Substitutions in a minibinder against DNA polymerase III subunit chi

The target was DNA polymerase III subunit chi from a Syntrophobacteraceae bacterium.

Target sequence: MTTTLLFIETRSADKRMVLCQQVERFYEKGQRVLVVTDSTLAAQHLDLMLWTFSQPSFIPHRVVAASLDTPLVEPVIVVPSPLVIHGYEVLVADSRVTLDFLQHFSTAVLFVLTDDPNQRQDSRLLWQGARDRGLALQHIPYSPGNSPRSS

Starting binder: GDEEFEAALEEAGIDKEDYDNLSDEKKAAIKKVLDFLFGGDPNSEEGVQAFLDMLVKFFGMKPGSKRYEDQKEFLKQPYSFKSRLIFLRKLVKQ

Predicted structure:
Amino acid sequence: MTTTLLFIETRSADKRMVLCQQVERFYEKGQRVLVVTDSTLAAQHLDLMLWTFSQPSFIPHRVVAASLDTPLVEPVIVVPSPLVIHGYEVLVADSRVTLDFLQHFSTAVLFVLTDDPNQRQDSRLLWQGARDRGLALQHIPYSPGNSPRSS
Amino acid sequence: GDEEFEAALEEAGIDKEDYDNLSDEKKAAIKKVLDFLFGGDPNSEEGVQAFLDMLVKFFGMKPGSKRYEDQKEFLKQPYSFKSRLIFLRKLVKQ
């Protein structure tokens, strides 16, 4: 098993901007990205944000909420629940995910909210579970001097 | 002004006063894109190119880049219509 987990510290208010920047980073590397959310409304909000978060953000993407019969042309998709869709090797998680779900991907990007003690504890537990499974782990500390851009 | 164009601005969610305060270059680009969206075929080669030209000029997209080519293919799809409105509004607010 070769899944690498990337735990990125951010504040609650900045999380989705940092999320969009991570999507762009992996897209620019030529990788196909799945963004998981926990609701249709969350998926719709991220869909809009991916079009608007920075200049010149023009990453083609689509919300996918139904069964898929054929490969998708979009390099980035947003799903309203944990759906495994073949051909997407990078997960970027807006919502809580299980270790079983994230292991479907080569890379899983997860956020640690420095201003939310309960979410931070959830992140710690996920980290420990991933370590117990022998998954590769990376931690990106919070950088308060570098605010995410907005568009 | 032109009532058909003002209707297109309204349908695109663009405030006429905001539009009127834009530079002539931005006004011309928006008018051309709106003409394809509401009076022509936005997914034709010409409609796709008009939108790509706007992205190159005002949003820093580089012709021939991966992002340019991926966007070109996306714009051929009918479901790209909503994203075009989003970018028009973004240009107005720039």
């Amino acid at each position: 098993m070769t899944t690498t987990l990337l735990f990125i510290e951010t504040r609650s208010a900045d999380k989705r901007m940092v999320l969009c920047q991570q999507v762009e980073r992996f897209y620019e590397k030529g990788q196909r990205v799945l963004v998981v959310t926990d609701s249709t409304l969350a998926a719709q909000h991220l869909d809009l944000m991916l079009w608007t978060f920075s200049q010149p953000s023009f990453i083609p993407h689509r919300v996918v909420a139904a069964s898929l019969d054929t490969p998708l042309v979009e390099p980035v998709i947003v799903v309203p629940s944990p759906l495994v869709i073949h051909g997407y090797e990078v997960l970027v998680a807006d919502s809580r995910v299980t270790l079983d779900f994230l292991q479907h991907f080569s890379t899983a990007v997860l956020f640690v909210l420095t201003d939310d003690p309960n979410q931070r504890q959830d992140s710690r537990l996920l980290w420990q579970g991933a370590r117990d499974r022998g998954l590769a782990l990376q931690h990106i500390p919070y950088s308060p001097g570098n605010s995410p851009r907005s568009s | 002004g032109d009532e058909e164009f003002e209707a297109a601005l309204e349908e695109a969610g663009i405030d006429k006063e905001d539009y009127d305060n834009l530079s002539d270059e931005k006004k011309a680009a928006i008018k051309k894109v709106l003409d394809f969206l509401f009076g022509g075929d936005p997914n034709s080669e010409e409609g796709v190119q008009a939108f790509l030209d706007m992205l190159v000029k005002f949003f820093g997209m580089k012709p021939g880049s991966k992002r340019y080519e991926d966007q070109k293919e996306f714009l051929k799809q009918p479901y790209s219509f909503k994203s075009r409105l989003i970018f028009l509004r973004k240009l107005v607010k720039q």

The structures and outcomes described here are all computed predictions, and none has been checked in the lab.

1. The first mutant changed G to S at position 1, in a binder loop with no steady target contact. Predicted engagement was comparable to that of the starting design, which remained the reference, meaning the best design so far. The serine made no lasting contact either.

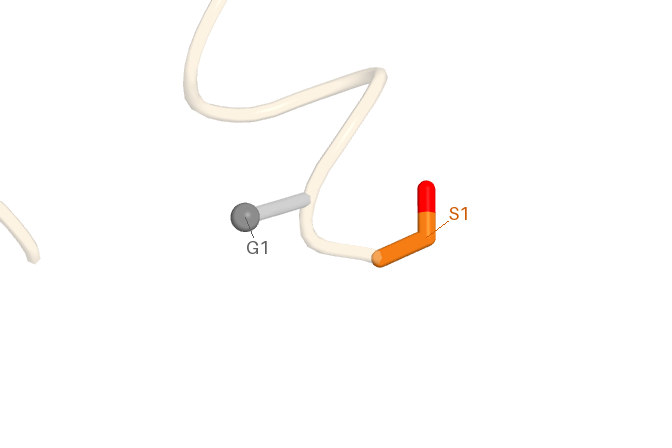
G to S at position 1, with the old side chain gray, the new one orange and no target residue (blue in the close-ups) near enough to draw. These views use one predicted model apiece and draw its polar contacts as dashes; the description keeps to bonds found in a majority of the models.

2. Next came R to Q at position 84 in the binder's helix 6, where the arginine had no stable contact with the target. All told, this mutant was predicted to bind more strongly, and it became the reference. The glutamine stayed off the target too, but binder Q77 now rested against target V73, and binder S83 hydrogen-bonded to target W51. The benefit was presumably indirect.

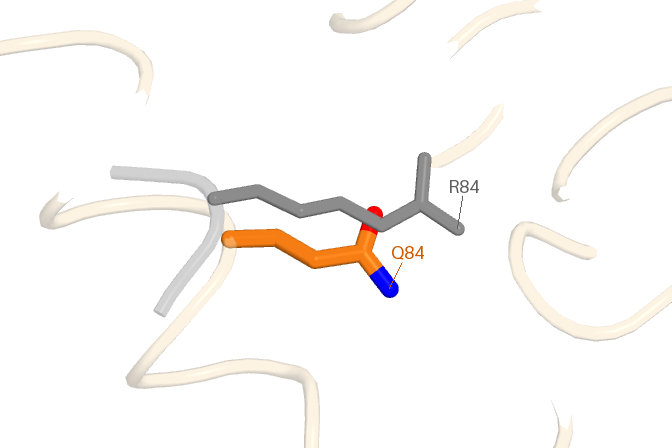
R to Q at position 84, with no target residue close enough to show.

3. In helix 5, Q to M at position 71 replaced a side chain that lay against target P60. The predicted outcome was a large gain, and the methionine was carried forward. It reached target W51 and F58 as well as P60, probably because a flexible, nonpolar chain suited these rings better than a polar amide. Binder K66 also shifted from target Y27 to G30, and binder D70 picked up target P75.

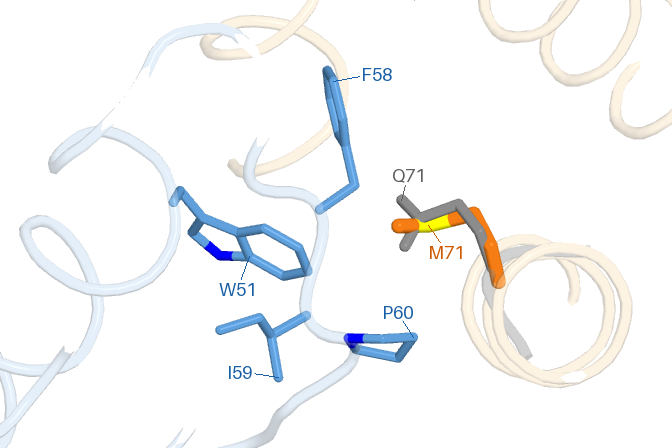
Q to M at position 71, beside target W51, F58, I59 and P60.

4. Q to E at position 77 altered a binder loop residue that only grazed target V73 and E74. The model had this mutant binding far worse, so the glutamine stayed. The glutamate held no steady contact, and its negative charge may have been repelled by target E74.

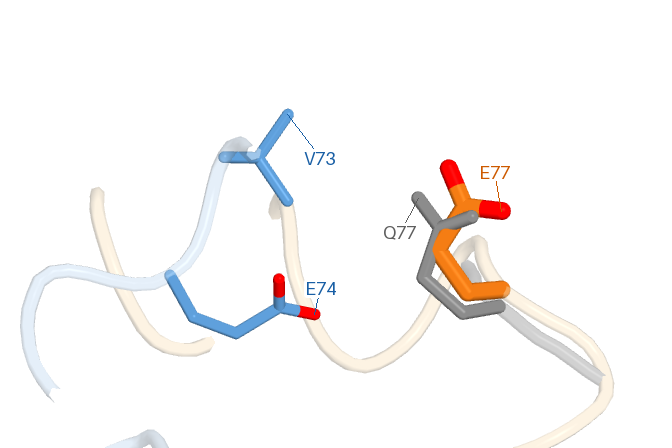
Q to E at position 77, near target V73 and E74.

5. K to V at position 66 removed a helix 5 lysine that leaned on target G30. The mutant was predicted to bind much more loosely and was dropped. Valine merely brushed target Y27, and binder K90 lost touch with target F58. A short, branched side chain probably lacked lysine's reach, and it also tends to suit helices less well.

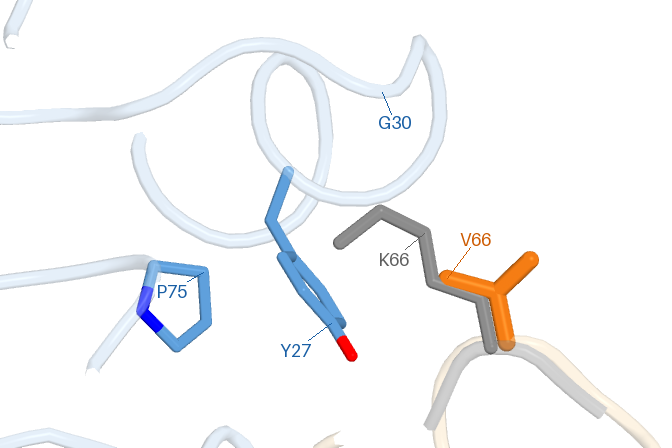
K to V at position 66, with target Y27, G30 and P75.

6. With F to Y at position 59, a hydroxyl was added to a helix 4 ring that sat against target F58. The modelled interface became much weaker, and the reference stood. Tyrosine hardly met F58. Binder K90 lost both that ring and its hydrogen bond to the target's Q55 backbone, although binder Q94 gained contact with Q55. The extra polar group may have fitted poorly in this nonpolar spot.

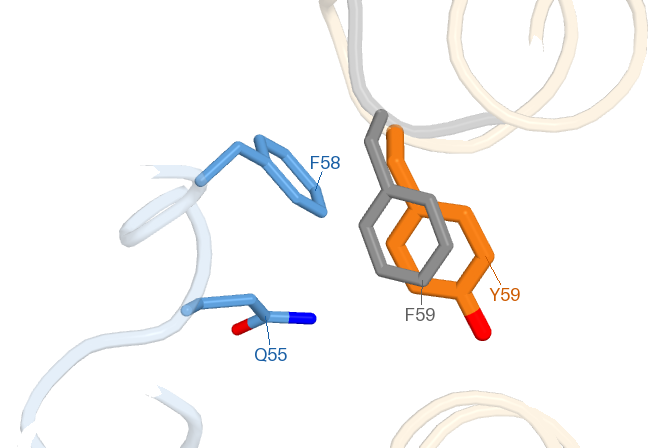
F to Y at position 59, next to target Q55 and F58.

7. The substitution F to L at position 74 took out a helix 5 ring that contacted target W51 and E74. Predicted engagement fell sharply relative to the reference, so leucine was not kept. It touched target W51 and P60 but not E74, and binder K90 came away from target F58. This site seemed to need a broad aromatic face, beyond simple hydrophobicity.

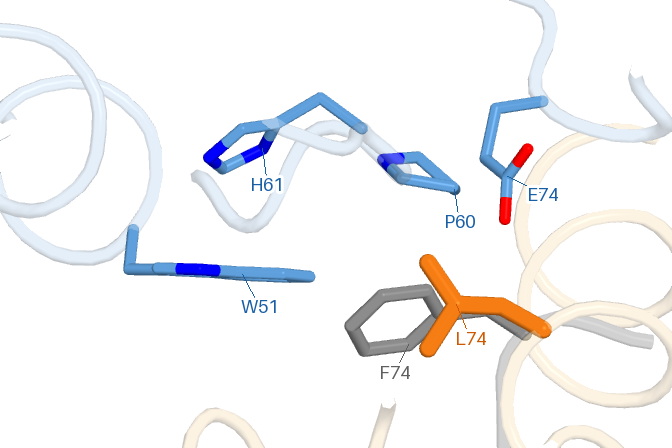
F to L at position 74, among target W51, P60, H61 and E74.

8. M to F at position 71 exchanged the methionine nestled against target W51, F58 and P60. Overall, this mutant was expected to bind far more weakly, and methionine was retained. Phenylalanine met the same residues, but binder K66 lost target G30 and binder K90 lost target F58. The rigid, bulkier ring may have pushed its surroundings out of place where methionine could adapt.

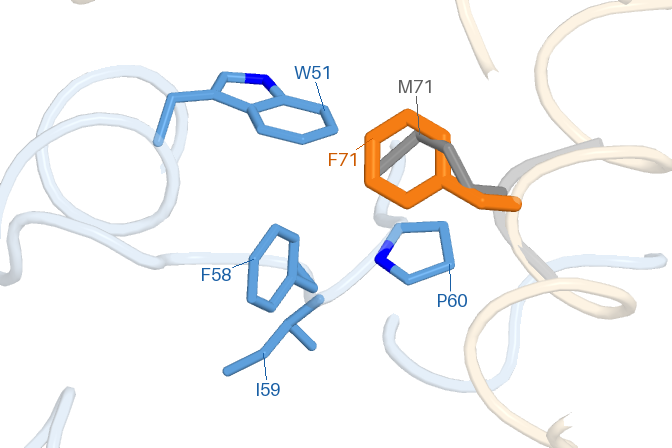
M to F at position 71, beside target W51, F58, I59 and P60.

9. R to L at position 67 replaced a helix 5 arginine that formed salt bridges with target E24 and E28 and lay along Y27 and F58. Against the reference, the computed result was a heavy loss, and the arginine stayed. Leucine kept Y27 and F58 and added P60, but could not pair with the glutamates, which was the likely cost. Binder D70, M71 and I86 also lost their contacts with target P60, W51 and L48, respectively.

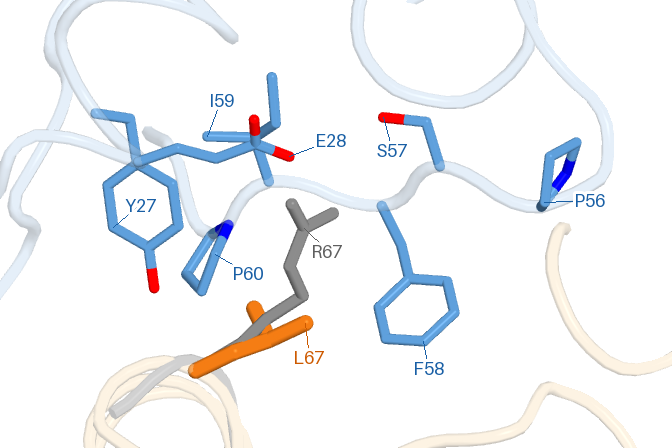
R to L at position 67, with target Y27, E28, F58 and P60 among the surrounding residues.

10. In the binder's helix 4, F to M at position 51 changed a residue with no persistent target contact. The mutant was predicted to bind better and took over as the reference. Methionine made no steady contact either, so the contacts did not explain the improvement.

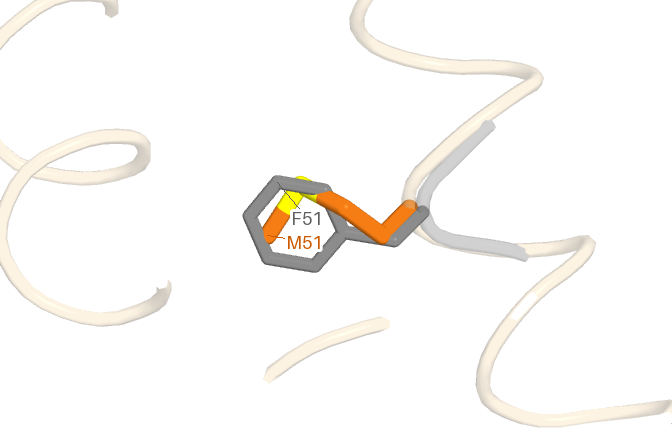
F to M at binder position 51, with no target residue within drawing range.

11. K to S at position 90 shortened a helix 6 lysine that hydrogen-bonded to the backbone of target W51, S54 and Q55 and pressed against Q55 and F58. Predicted binding was looser, and the substitution was set aside. Serine only skimmed target T52, P56 and F58, apparently too short to reach the same backbone groups. Binder F59 moved from target Q55 to P56, and binder R67 lost target F58.

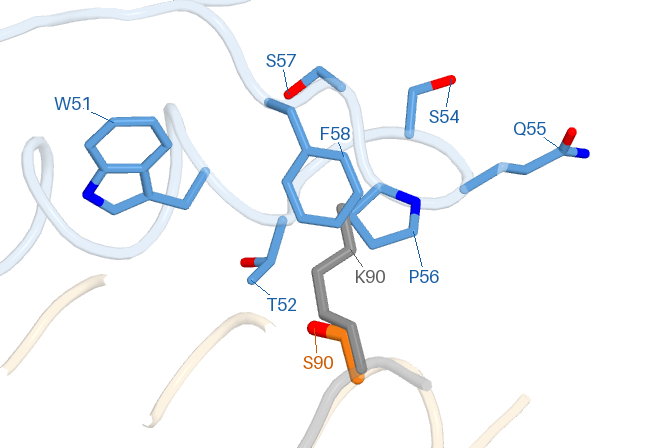
K to S at position 90, facing target W51, T52 and S54 through F58.

12. K to V at position 90 put a nonpolar residue in place of that same backbone-bonding lysine. The computed interface became weaker, leaving the reference unchanged. Valine, whose side chain cannot donate hydrogen bonds, made only a glancing contact with target T52. Binder F59, K66 and R67 parted from target Q55, G30 and F58, respectively, suggesting that the lysine helped seat the wider interface.

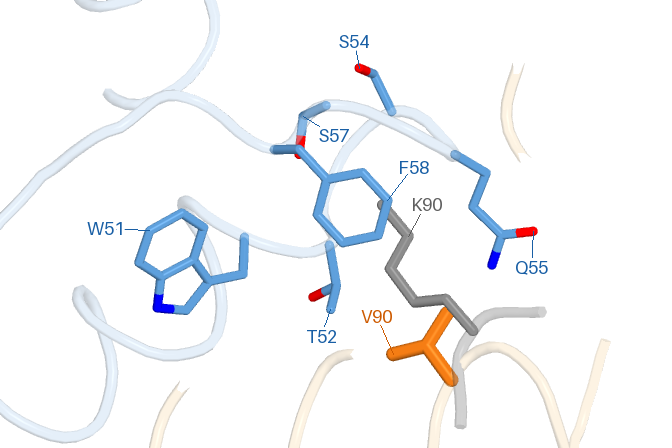
K to V at position 90, facing target W51, T52, S54, Q55, S57 and F58.

13. K to Y at position 90 swapped the lysine and its links to the target backbone for a large ring. Modelled engagement was greatly reduced, and lysine was kept. Tyrosine settled on target T52 and P56 without the hydrogen bonds. Binder F59 slid from target Q55 to P56, while binder K66 and M71 lost target G30 and P60, respectively. Like serine and valine, tyrosine lacked a charged tip for the backbone carbonyls, and its bulk may have added to the penalty.

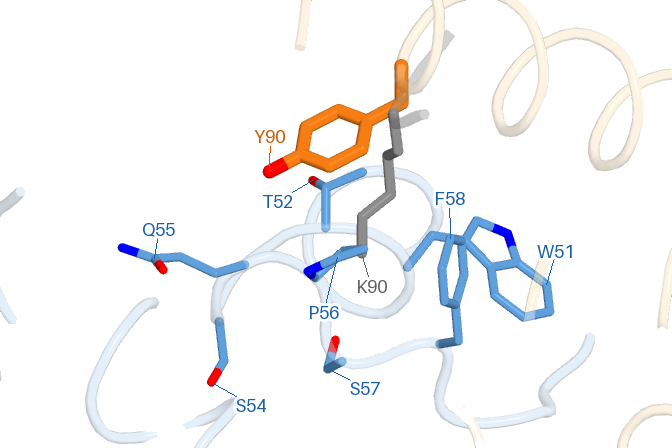
K to Y at position 90, alongside target W51, T52 and S54 through F58.

14. F to Y at position 74 modified the binder ring that, in the current reference, touched target W51, P60 and E74. On balance, the mutant was predicted to bind about the same, so phenylalanine remained. Tyrosine preserved all of those contacts. Together with the leucine result, this suggested that the aromatic ring mattered and that there was room for a hydroxyl.

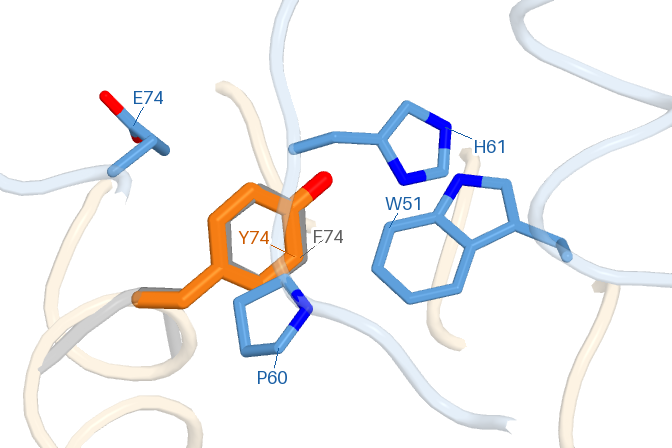
F to Y at position 74, among target W51, P60, H61 and E74.

15. F to M at position 59 replaced the binder ring resting on target Q55 and F58. The predicted outcome was a loss, and the reference held. Methionine kept only F58, and binder M61 lost its contact with that residue, although binder K90 gained a hydrogen bond to target S57. With tyrosine also disfavored, the site appeared to prefer a flat, wholly nonpolar ring.

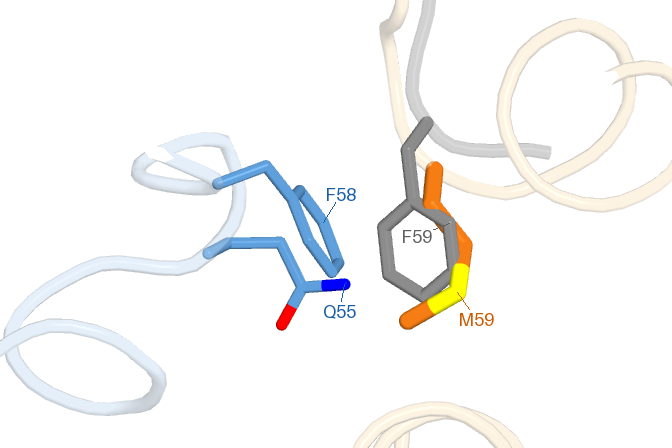
F to M at position 59, next to target Q55 and F58.

The best design overall was mutant 10, which combined R to Q at position 84, Q to M at position 71 and F to M at position 51. It was predicted to bind far better than the starting design, with a confidently modelled interface.

Final binder: GDEEFEAALEEAGIDKEDYDNLSDEKKAAIKKVLDFLFGGDPNSEEGVQAMLDMLVKFFGMKPGSKRYEDMKEFLKQPYSFKSQLIFLRKLVKQ

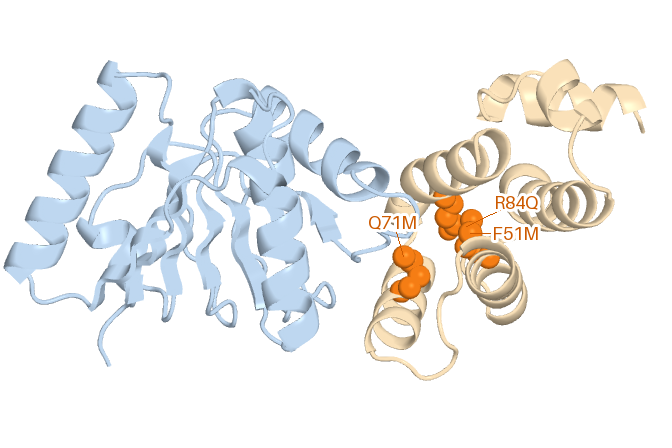
The whole final complex, with the target pale blue, the binder pale orange and the side chains that differ from the start as orange spheres.

For this target, the predictions favored a binder that covered W51, F58 and P60 with well-fitted nonpolar side chains. On the binder, that meant flexible methionine at 71, phenylalanine at 59, and phenylalanine or tyrosine at 74. Binder L55, M61, I86 and F87 added to this surface but were never varied. Around it, the models favored long, positively charged residues: arginine at 67 for target E24 and E28, lysine at 90 for the backbone of target W51, S54 and Q55, and lysine at 66 to reach target G30. Away from direct contact, they preferred glutamine at 84 and methionine at 51.

The predictions argued against a negative charge at binder position 77 near target E74, a bulky ring at 71, leucine at 74, tyrosine or methionine at 59, and trading the long basic side chains at 66, 67 and 90 for uncharged ones.